Side-chain swaps in a minibinder against a GntR-family regulator

The target was a GntR-family transcriptional regulator from Lachnoclostridium, possibly a single domain of the full protein. Its binding site combined a helical surface with a short turn between two strands.

Target sequence: MGFRSDMPIYLQISMQLKEKILNGEYNNDDKLPSVRELSVIYEVTALTIQRALAQLELEGVIYSKKGVGSFVKPGCHLHLEQQMVIEKTKEYVNNMKNLGLRDNDIFELIKGVIKNE

Starting minibinder: NGVEELYELIEIAEELIEQLPEEEAEDFRYIVDKYKEEIDNDDLDEKEAEYYRELLELIIEELEEAVEQQQ

Modelled complex:
């Protein structure tokens, strides 16, 4: 699995799992694959998976049933949507600034795209 | 008993973590400390203790491999 070098791998996995929850691959109270299964899927160590799951639990995206595993926490969908929209917006703005655009350039570009819908 | 075994596994993990450079130890320590806190703050039944045992054994296996590569 290809991962970016400028972000911890466990954060990238946590982001990918959040996307799967948002796109409906995992629904409220669904059980996520086990630590061992996820380490095979993502081709990373069990430590990395446990770190990613700990991050999701900290963010209120999943909860743990000791003795069973990790589950999608009901009610996270709206919050997760807002979080992902913000993150994608930040990524877009950073990419445009790296291309040399200033704030007003970015605003005018966005207006143009919206008008051509 | 099941819970006493968990503290034995935690001690083993902590000793292995001390043999690693900080860059490799940080994530192991975070996870072991998280489990230790959860075990301390909960009255675990047998199934719940077995759950933590499995997670800790996975970590220890990776710790042992990491320590071996340091030598």
């Amino acid at each position: 699995m290809g991962f970016r070098s400028d972000m911890p791998i466990y954060l990238q996995i946590s982001m990918q799992l959040k996307e799967k929850i948002l796109n409906g691959e995992y629904n409220n109270d669904d059980k996520l694959p086990s630590v061992r299964e996820l380490s095979v899927i993502y081709e990373v160590t069990a430590l990395t998976i446990q770190r990613a799951l700990a991050q999701l639990e900290l963010e209120g995206v999943i909860y743990s049933k000791k003795g069973v595993g990790s589950f999608v926490k009901p009610g996270c969908h709206l919050h997760l949507e807002q979080q992902m929209v913000i993150e994608k917006t930040k990524e877009y703005v950073n990419n445009m600034k790296n291309l040399g655009l200033r704030d007003n350039d970015i605003f005018e570009l966005i207006k143009g795209v919206i008008k051509n819908e | 008993n099941g819970v006493e075994e968990l503290y034995e596994l935690i001690e083993i993990a902590e000793e292995l973590i001390e043999q690693l450079p900080e860059e490799e130890a940080e994530d192991f320590r975070y996870i072991v400390d998280k489990y230790k806190e959860e075990i301390d703050n909960d009255d675990l039944d047998e199934k719940e203790a077995e759950y933590y045992r499995e997670l800790l054994e996975l970590i220890i296996e990776e710790l042992e491999e990491a320590v071996e590569q340091q030598q």

The target's helices presented Val35, Ala46, Leu47, Gln50, Arg51, Ala54 and Glu57, while the turn presented Lys66 and Gly67. The binder approached with its second and third helices. Each mutant was made from, and compared with, the best design so far, called the working design. All structures and binding effects described here came from computation, and none was measured.

The first mutant had threonine in place of the binder's Tyr51, which lay against the target's Lys66 and Gly67, and isoleucine in place of Glu62, which touched the target's Thr45 and Ala46 and hydrogen-bonded to the backbone of Ala46 and Leu47. Predicted binding deteriorated sharply, and no reliable pose emerged. Isoleucine cannot make those hydrogen bonds and threonine covers less surface than tyrosine, so either swap could have contributed.

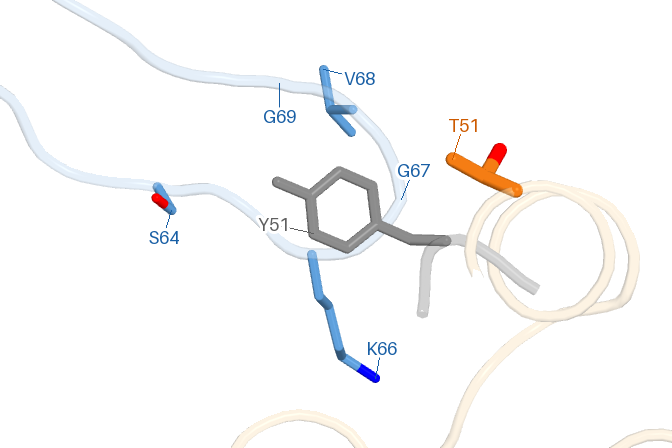
Threonine in place of Tyr51 near the target's Lys66 and Gly67, with the old side chain gray, the new one orange and target residues blue. The close-ups each come from a single predicted structure, whose polar contacts are dashed; the discussion ignores those that don't recur across predictions.

The next mutant put proline in place of the binder's Tyr30, which rested on the target's Arg51, and asparagine in place of Lys47, which touched the target's Gly67. The pair was classed as lowering predicted affinity. Pro30 had no stable contact, Asn47 only grazed Gly67, and the second helix lost some contacts with the target's Leu47, Arg51 and Ala54. Proline may have disturbed that helix, although this mutant could not separate the swaps.

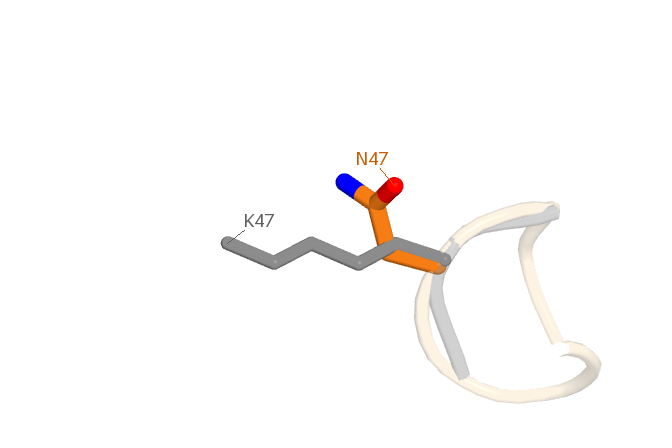
Asparagine in place of Lys47, with the old binder overlaid on the new pose and no target residue near enough to draw.

Histidine was then tried in place of the binder's Lys47, the neighbor of the target's Gly67. For this binder, the swap was predicted to hinder binding greatly. His47 made no lasting contact with the target, but losing one small contact hardly explained so large an effect.

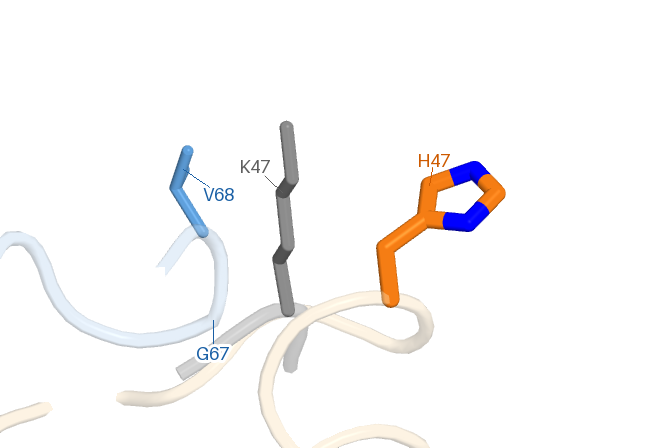
Histidine in place of Lys47, with the target's Gly67 and Val68.

Threonine in place of the binder's Tyr51, whose ring covered the target's Lys66 and Gly67, was next examined alone. The predicted result was a setback. Thr51 touched Gly67 and hydrogen-bonded to its backbone but lost Lys66, suggesting that broad coverage of the turn was worth more than one polar bond. The penalty was smaller than in the first mutant, so Ile62 had probably added harm there.

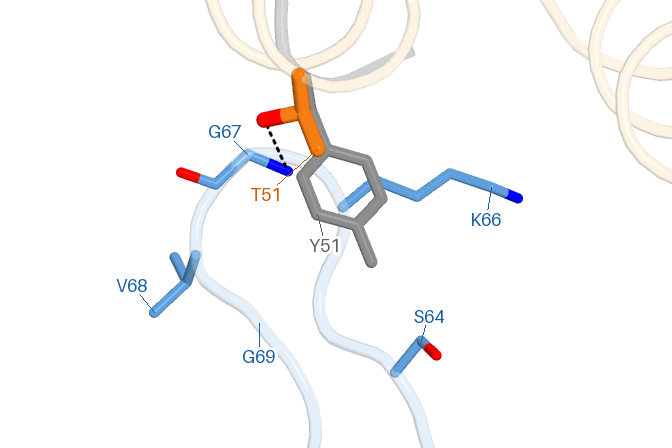
Threonine in place of Tyr51, beside the target's turn at Lys66, Gly67 and Val68.

Another mutant carried tryptophan in place of the binder's Asp27, which touched the target's Leu47 and formed a salt bridge with Arg51. Modelled binding fell far below that of the working design, and the binder could not be placed with confidence. A bulky neutral ring presumably made a poor substitute for a small acid paired with arginine.

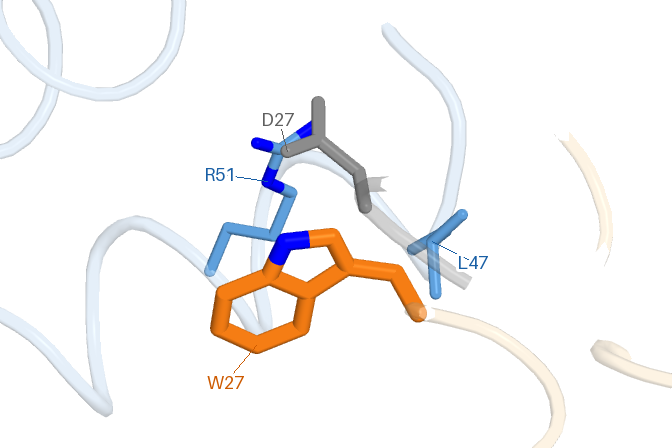
Tryptophan in place of Asp27, with the target's Leu47 and Arg51.

Glutamate was put in place of the binder's Tyr30, which leaned on the target's Arg51. The computed effect was to lower affinity. Despite its complementary charge, Glu30 found no steady partner, and the binder's Ile31 also lost Arg51. As with the proline mutant, the loss of a flat ring against the arginine was a plausible cause.

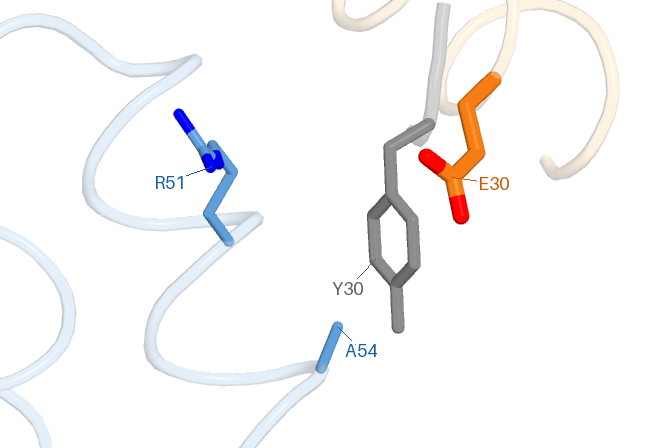
Glutamate in place of Tyr30, with the target's Arg51 and Ala54.

A double mutant had leucine in place of the binder's Phe28, which touched the target's Leu47, and aspartate in place of Leu58, which touched the target's Ala46. Together they were expected to hinder binding. Leu28 and Asp58 kept those partners, and Asp58 added a salt bridge to the target's Arg36, but the binder's Asp27 and Ile31 no longer lay against Leu47. The ion pair apparently did not repay the lost nonpolar packing, though neither swap could be blamed individually.

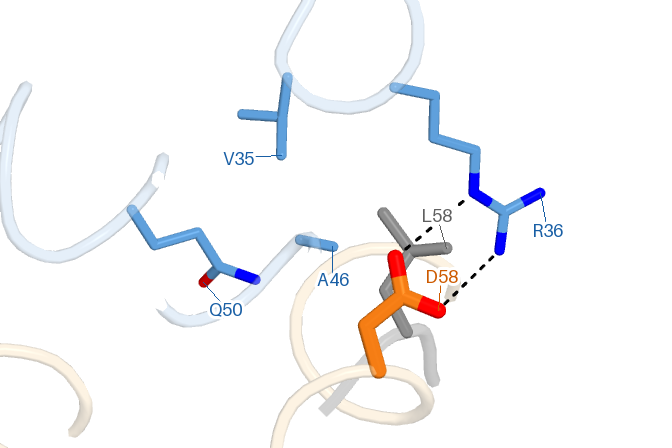
Aspartate in place of Leu58, among the target's Val35, Arg36, Ala46 and Gln50.

Tryptophan was next placed at the binder's position 55, where leucine had met the target's Val35. This amounted to a major predicted setback, with no dependable pose. The position lay in the middle of the third helix's binding face, where there was probably too little room for an indole ring.

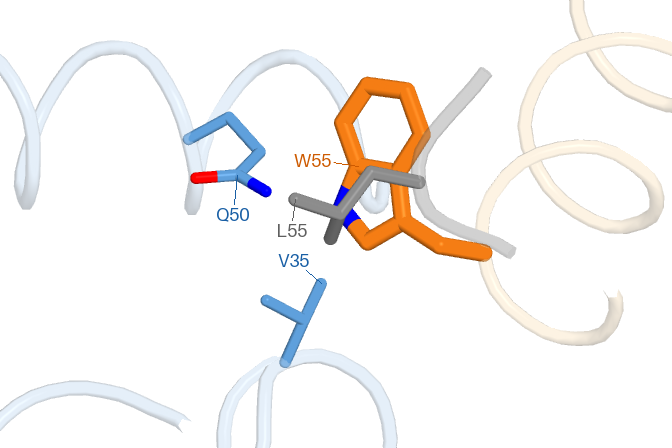
Tryptophan in place of Leu55, with the target's Val35 and Gln50.

With glutamate in place of the binder's Lys47, the charge beside the target's Gly67 was reversed. Predicted binding deteriorated relative to the working design. Glu47 scarcely reached Gly67. Other binder residues gained contacts with the target's Lys66, Gly67 and Val68, while contacts with Arg51 and Ala54 were lost. A similar shift had accompanied both Tyr30 mutants, though why this swap produced it was unclear.

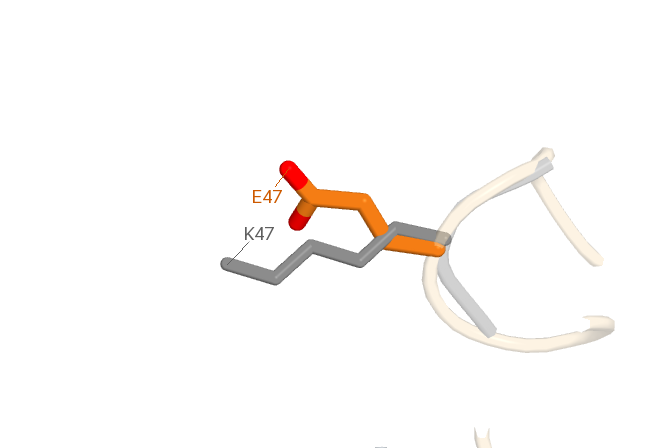
Glutamate in place of Lys47, with the old binder overlaid on the new pose and no target residue within drawing range.

Tyrosine in place of the binder's Phe28 added a hydroxyl to the ring that contacted the target's Leu47. The mutant was rated as affinity-lowering in the prediction. Tyr28 still met Leu47, but the binder shifted toward the turn, and its Asp27, Tyr30 and Ile31 lost interactions with the target's Arg51. The polar group may have been awkward in this nonpolar spot.

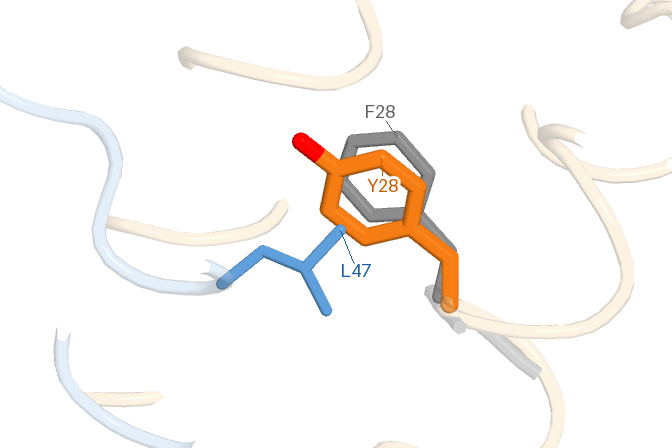
Tyrosine in place of Phe28 near the target's Leu47, with the old binder overlaid on the new pose.

Serine was tried in place of the binder's Tyr35, which lay against the target's Gln50 and hydrogen-bonded to it. In this binder, the swap hindered modelled binding. Ser35 held no steady contact, and the same shift away from the target's Arg51 and Ala54 appeared. Serine kept a hydroxyl but evidently lacked the reach to deliver it to Gln50.

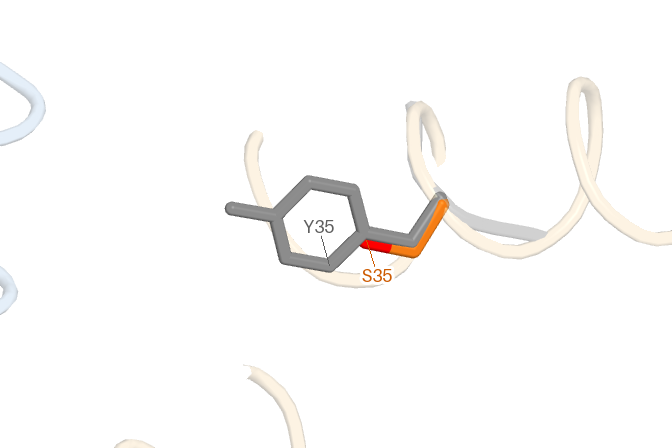
Serine in place of Tyr35, with the old binder overlaid on the new pose and no target residue close enough to show.

The following mutant had leucine in place of the binder's Glu48, which lay against the target's Lys66. The prediction amounted to a severe setback. Leu48 still touched Lys66, but that lysine now formed a salt bridge with the binder's Glu38, came close to its like-charged Lys34, and lost Tyr52. The binder's Leu55 also left the target's Val35. The original acid may have helped to position the lysine.

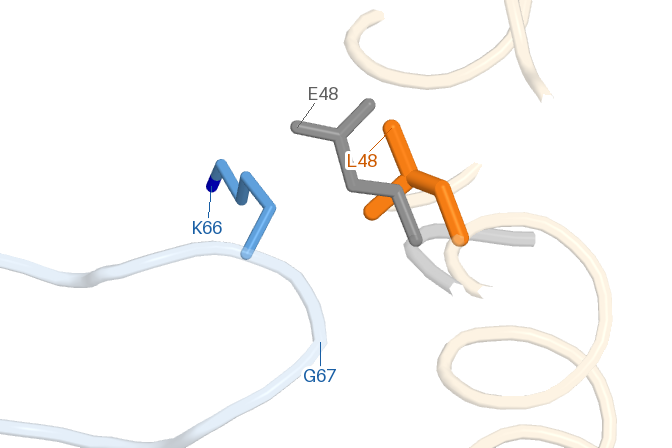
Leucine in place of Glu48, with the target's Lys66 and Gly67.

Asparagine in place of the binder's Lys47, next to the target's Gly67, was then tested alone. Predicted binding held about steady, and the working design was retained. Asn47 only brushed Gly67, so that contact seemed dispensable and did not explain the histidine and glutamate results. Proline was therefore the likelier source of harm in the earlier pair.

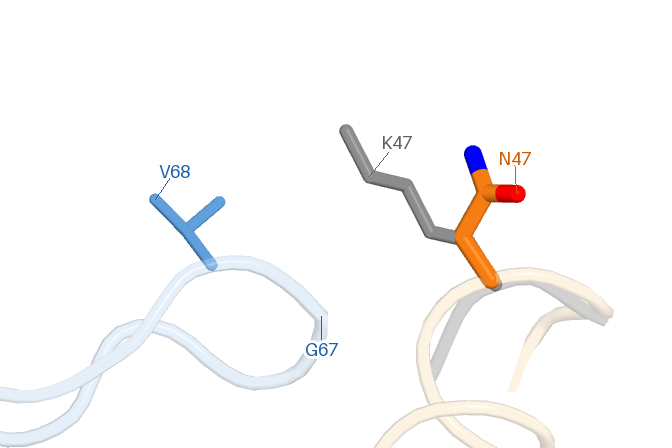
Asparagine in place of Lys47, with the target's Gly67 and Val68.

Leucine in place of the binder's Phe28, which met the target's Leu47, was next combined with phenylalanine in place of Tyr52, which met the target's Lys66. The combination was computed to be strongly affinity-lowering and gave no trustworthy pose. Both mutants containing Leu28 had fared poorly, but it was never tested alone, so its share and that of the missing hydroxyl remained unknown.

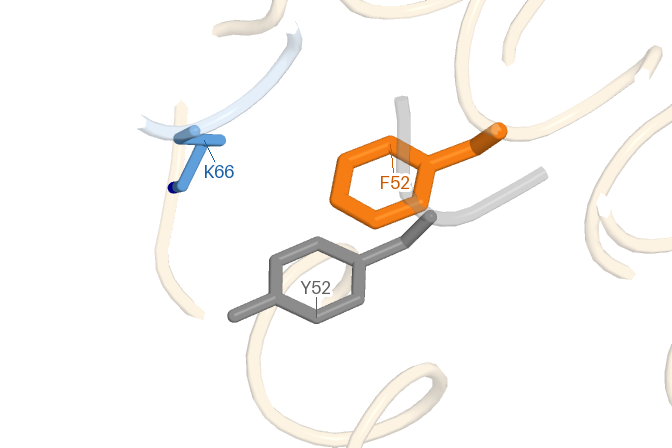
Phenylalanine in place of Tyr52, with the target's Lys66.

Leucine was then put in place of the binder's Ile59, which sat against the target's Leu47 and Gln50. For this binder, the swap was predicted to help binding, and the mutant became the working design. Leu59 touched the same two residues, so the contacts did not explain the gain. Moving the branch point away from the backbone may have improved the fit or favored the helix.

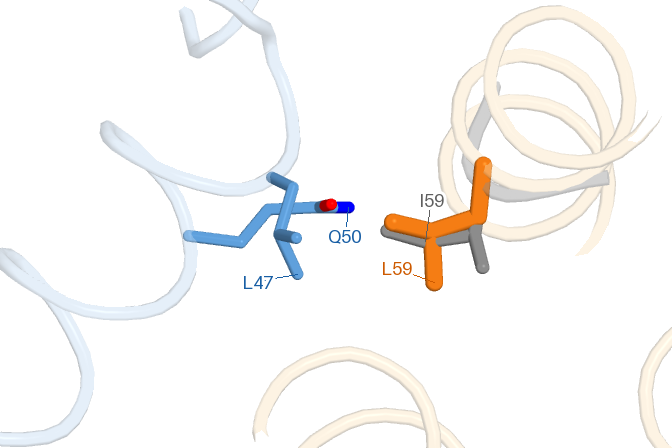
Leucine in place of Ile59, with the target's Leu47 and Gln50.

On that background, tyrosine went in place of the binder's Asp27, which touched the target's Leu47 and paired with Arg51, and glutamine in place of Leu59, which met Leu47 and Gln50. The overall prediction was a large setback, without a credible pose. An aromatic ring had again displaced the salt-bridging acid, while a polar amide had replaced a hydrocarbon side chain, and either could have been responsible.

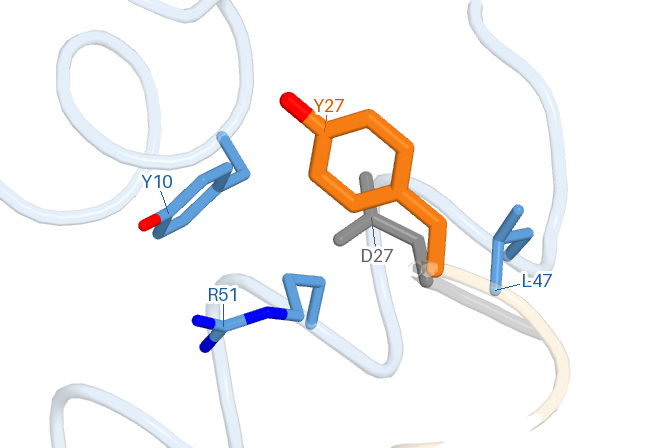
Tyrosine in place of Asp27, overlaid on the earlier design's pose, with the target's Tyr10, Leu47 and Arg51.

The next mutant had methionine in place of the binder's Leu58, whose only partner was the target's Ala46. Predicted binding improved over the working design, and Met58 was carried forward with Leu59. Methionine kept Ala46 and also reached the target's Val35 and Arg36. Its longer, flexible chain probably covered nonpolar surface that leucine and aspartate could not.

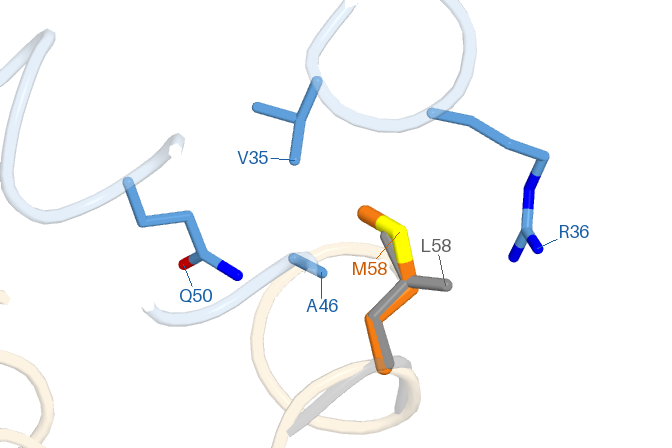
Methionine in place of Leu58, with the target's Val35, Arg36 and Ala46.

Methionine in place of the binder's Ile31, which touched the target's Leu47, Gln50 and Arg51, was paired with tryptophan in place of Tyr51, which by then touched the target's Lys66, Gly67 and Gly69. The pair was classed as enhancing predicted affinity, and both swaps were kept. Met31 retained its partners and added Ala54, while Trp51 held Lys66 and Gly67 but not Gly69. The binder's Asp27 settled against the target's Arg51, and Leu55 gained contact with Gln50, including a backbone hydrogen bond. Fuller packing was a plausible reason, but the credit could not be divided.

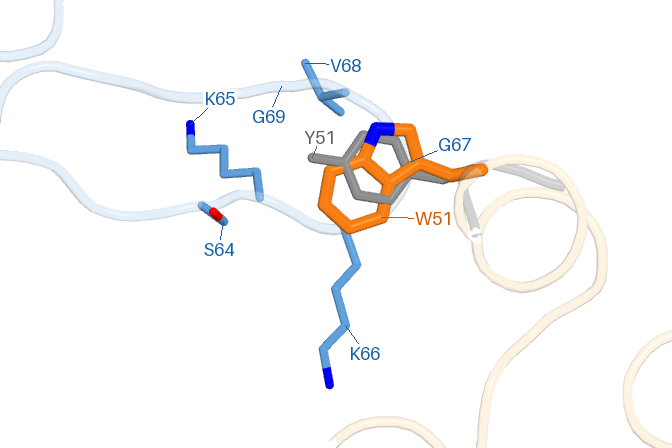
Tryptophan in place of Tyr51, with the target's turn from Ser64 to Gly69.

This mutant, carrying Met31, Trp51, Met58 and Leu59, was the best overall. It was predicted to bind far better than the starting design, with a confidently modelled interface.

Final sequence: NGVEELYELIEIAEELIEQLPEEEAEDFRYMVDKYKEEIDNDDLDEKEAEWYRELLEMLIEELEEAVEQQQ

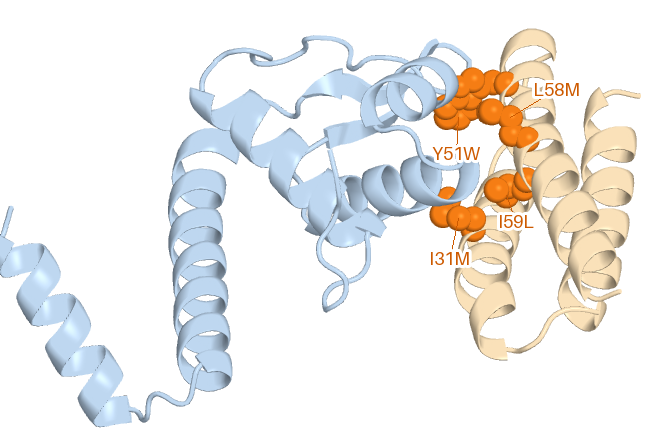
The final complex, with the target pale blue, the binder pale orange and the side chains that differ from the start as orange spheres.

Taken together, the predictions favored nonpolar packing around the target's Leu47 and Gln50, supplied by the binder's Phe28, Leu55, Leu59 and Met31, the last adopted only together with Trp51. They also favored a long, flexible side chain at binder position 58 to span the target's Val35, Arg36 and Ala46. Around this core, the preferred residues were an acid at 27 and an aromatic ring at 30 for the target's Arg51, tyrosine at 35 for Gln50, and probably glutamate at 62 for the backbone of Ala46 and Leu47. The target's Lys66 and Gly67 were best served by a large aromatic at binder position 51 and an acid at 48, with Tyr52 retained alongside.

The predictions disfavored bulky rings at binder positions 27 and 55, a hydroxyl on the ring at 28, proline or glutamate at 30, small side chains at 35 and 51, leucine at 48, and histidine or glutamate at 47. A new hydrogen bond or salt bridge did not rescue mutants that gave up packing, and extra contact with the turn did not make up for loosening the hold on the target's Arg51 and Ala54.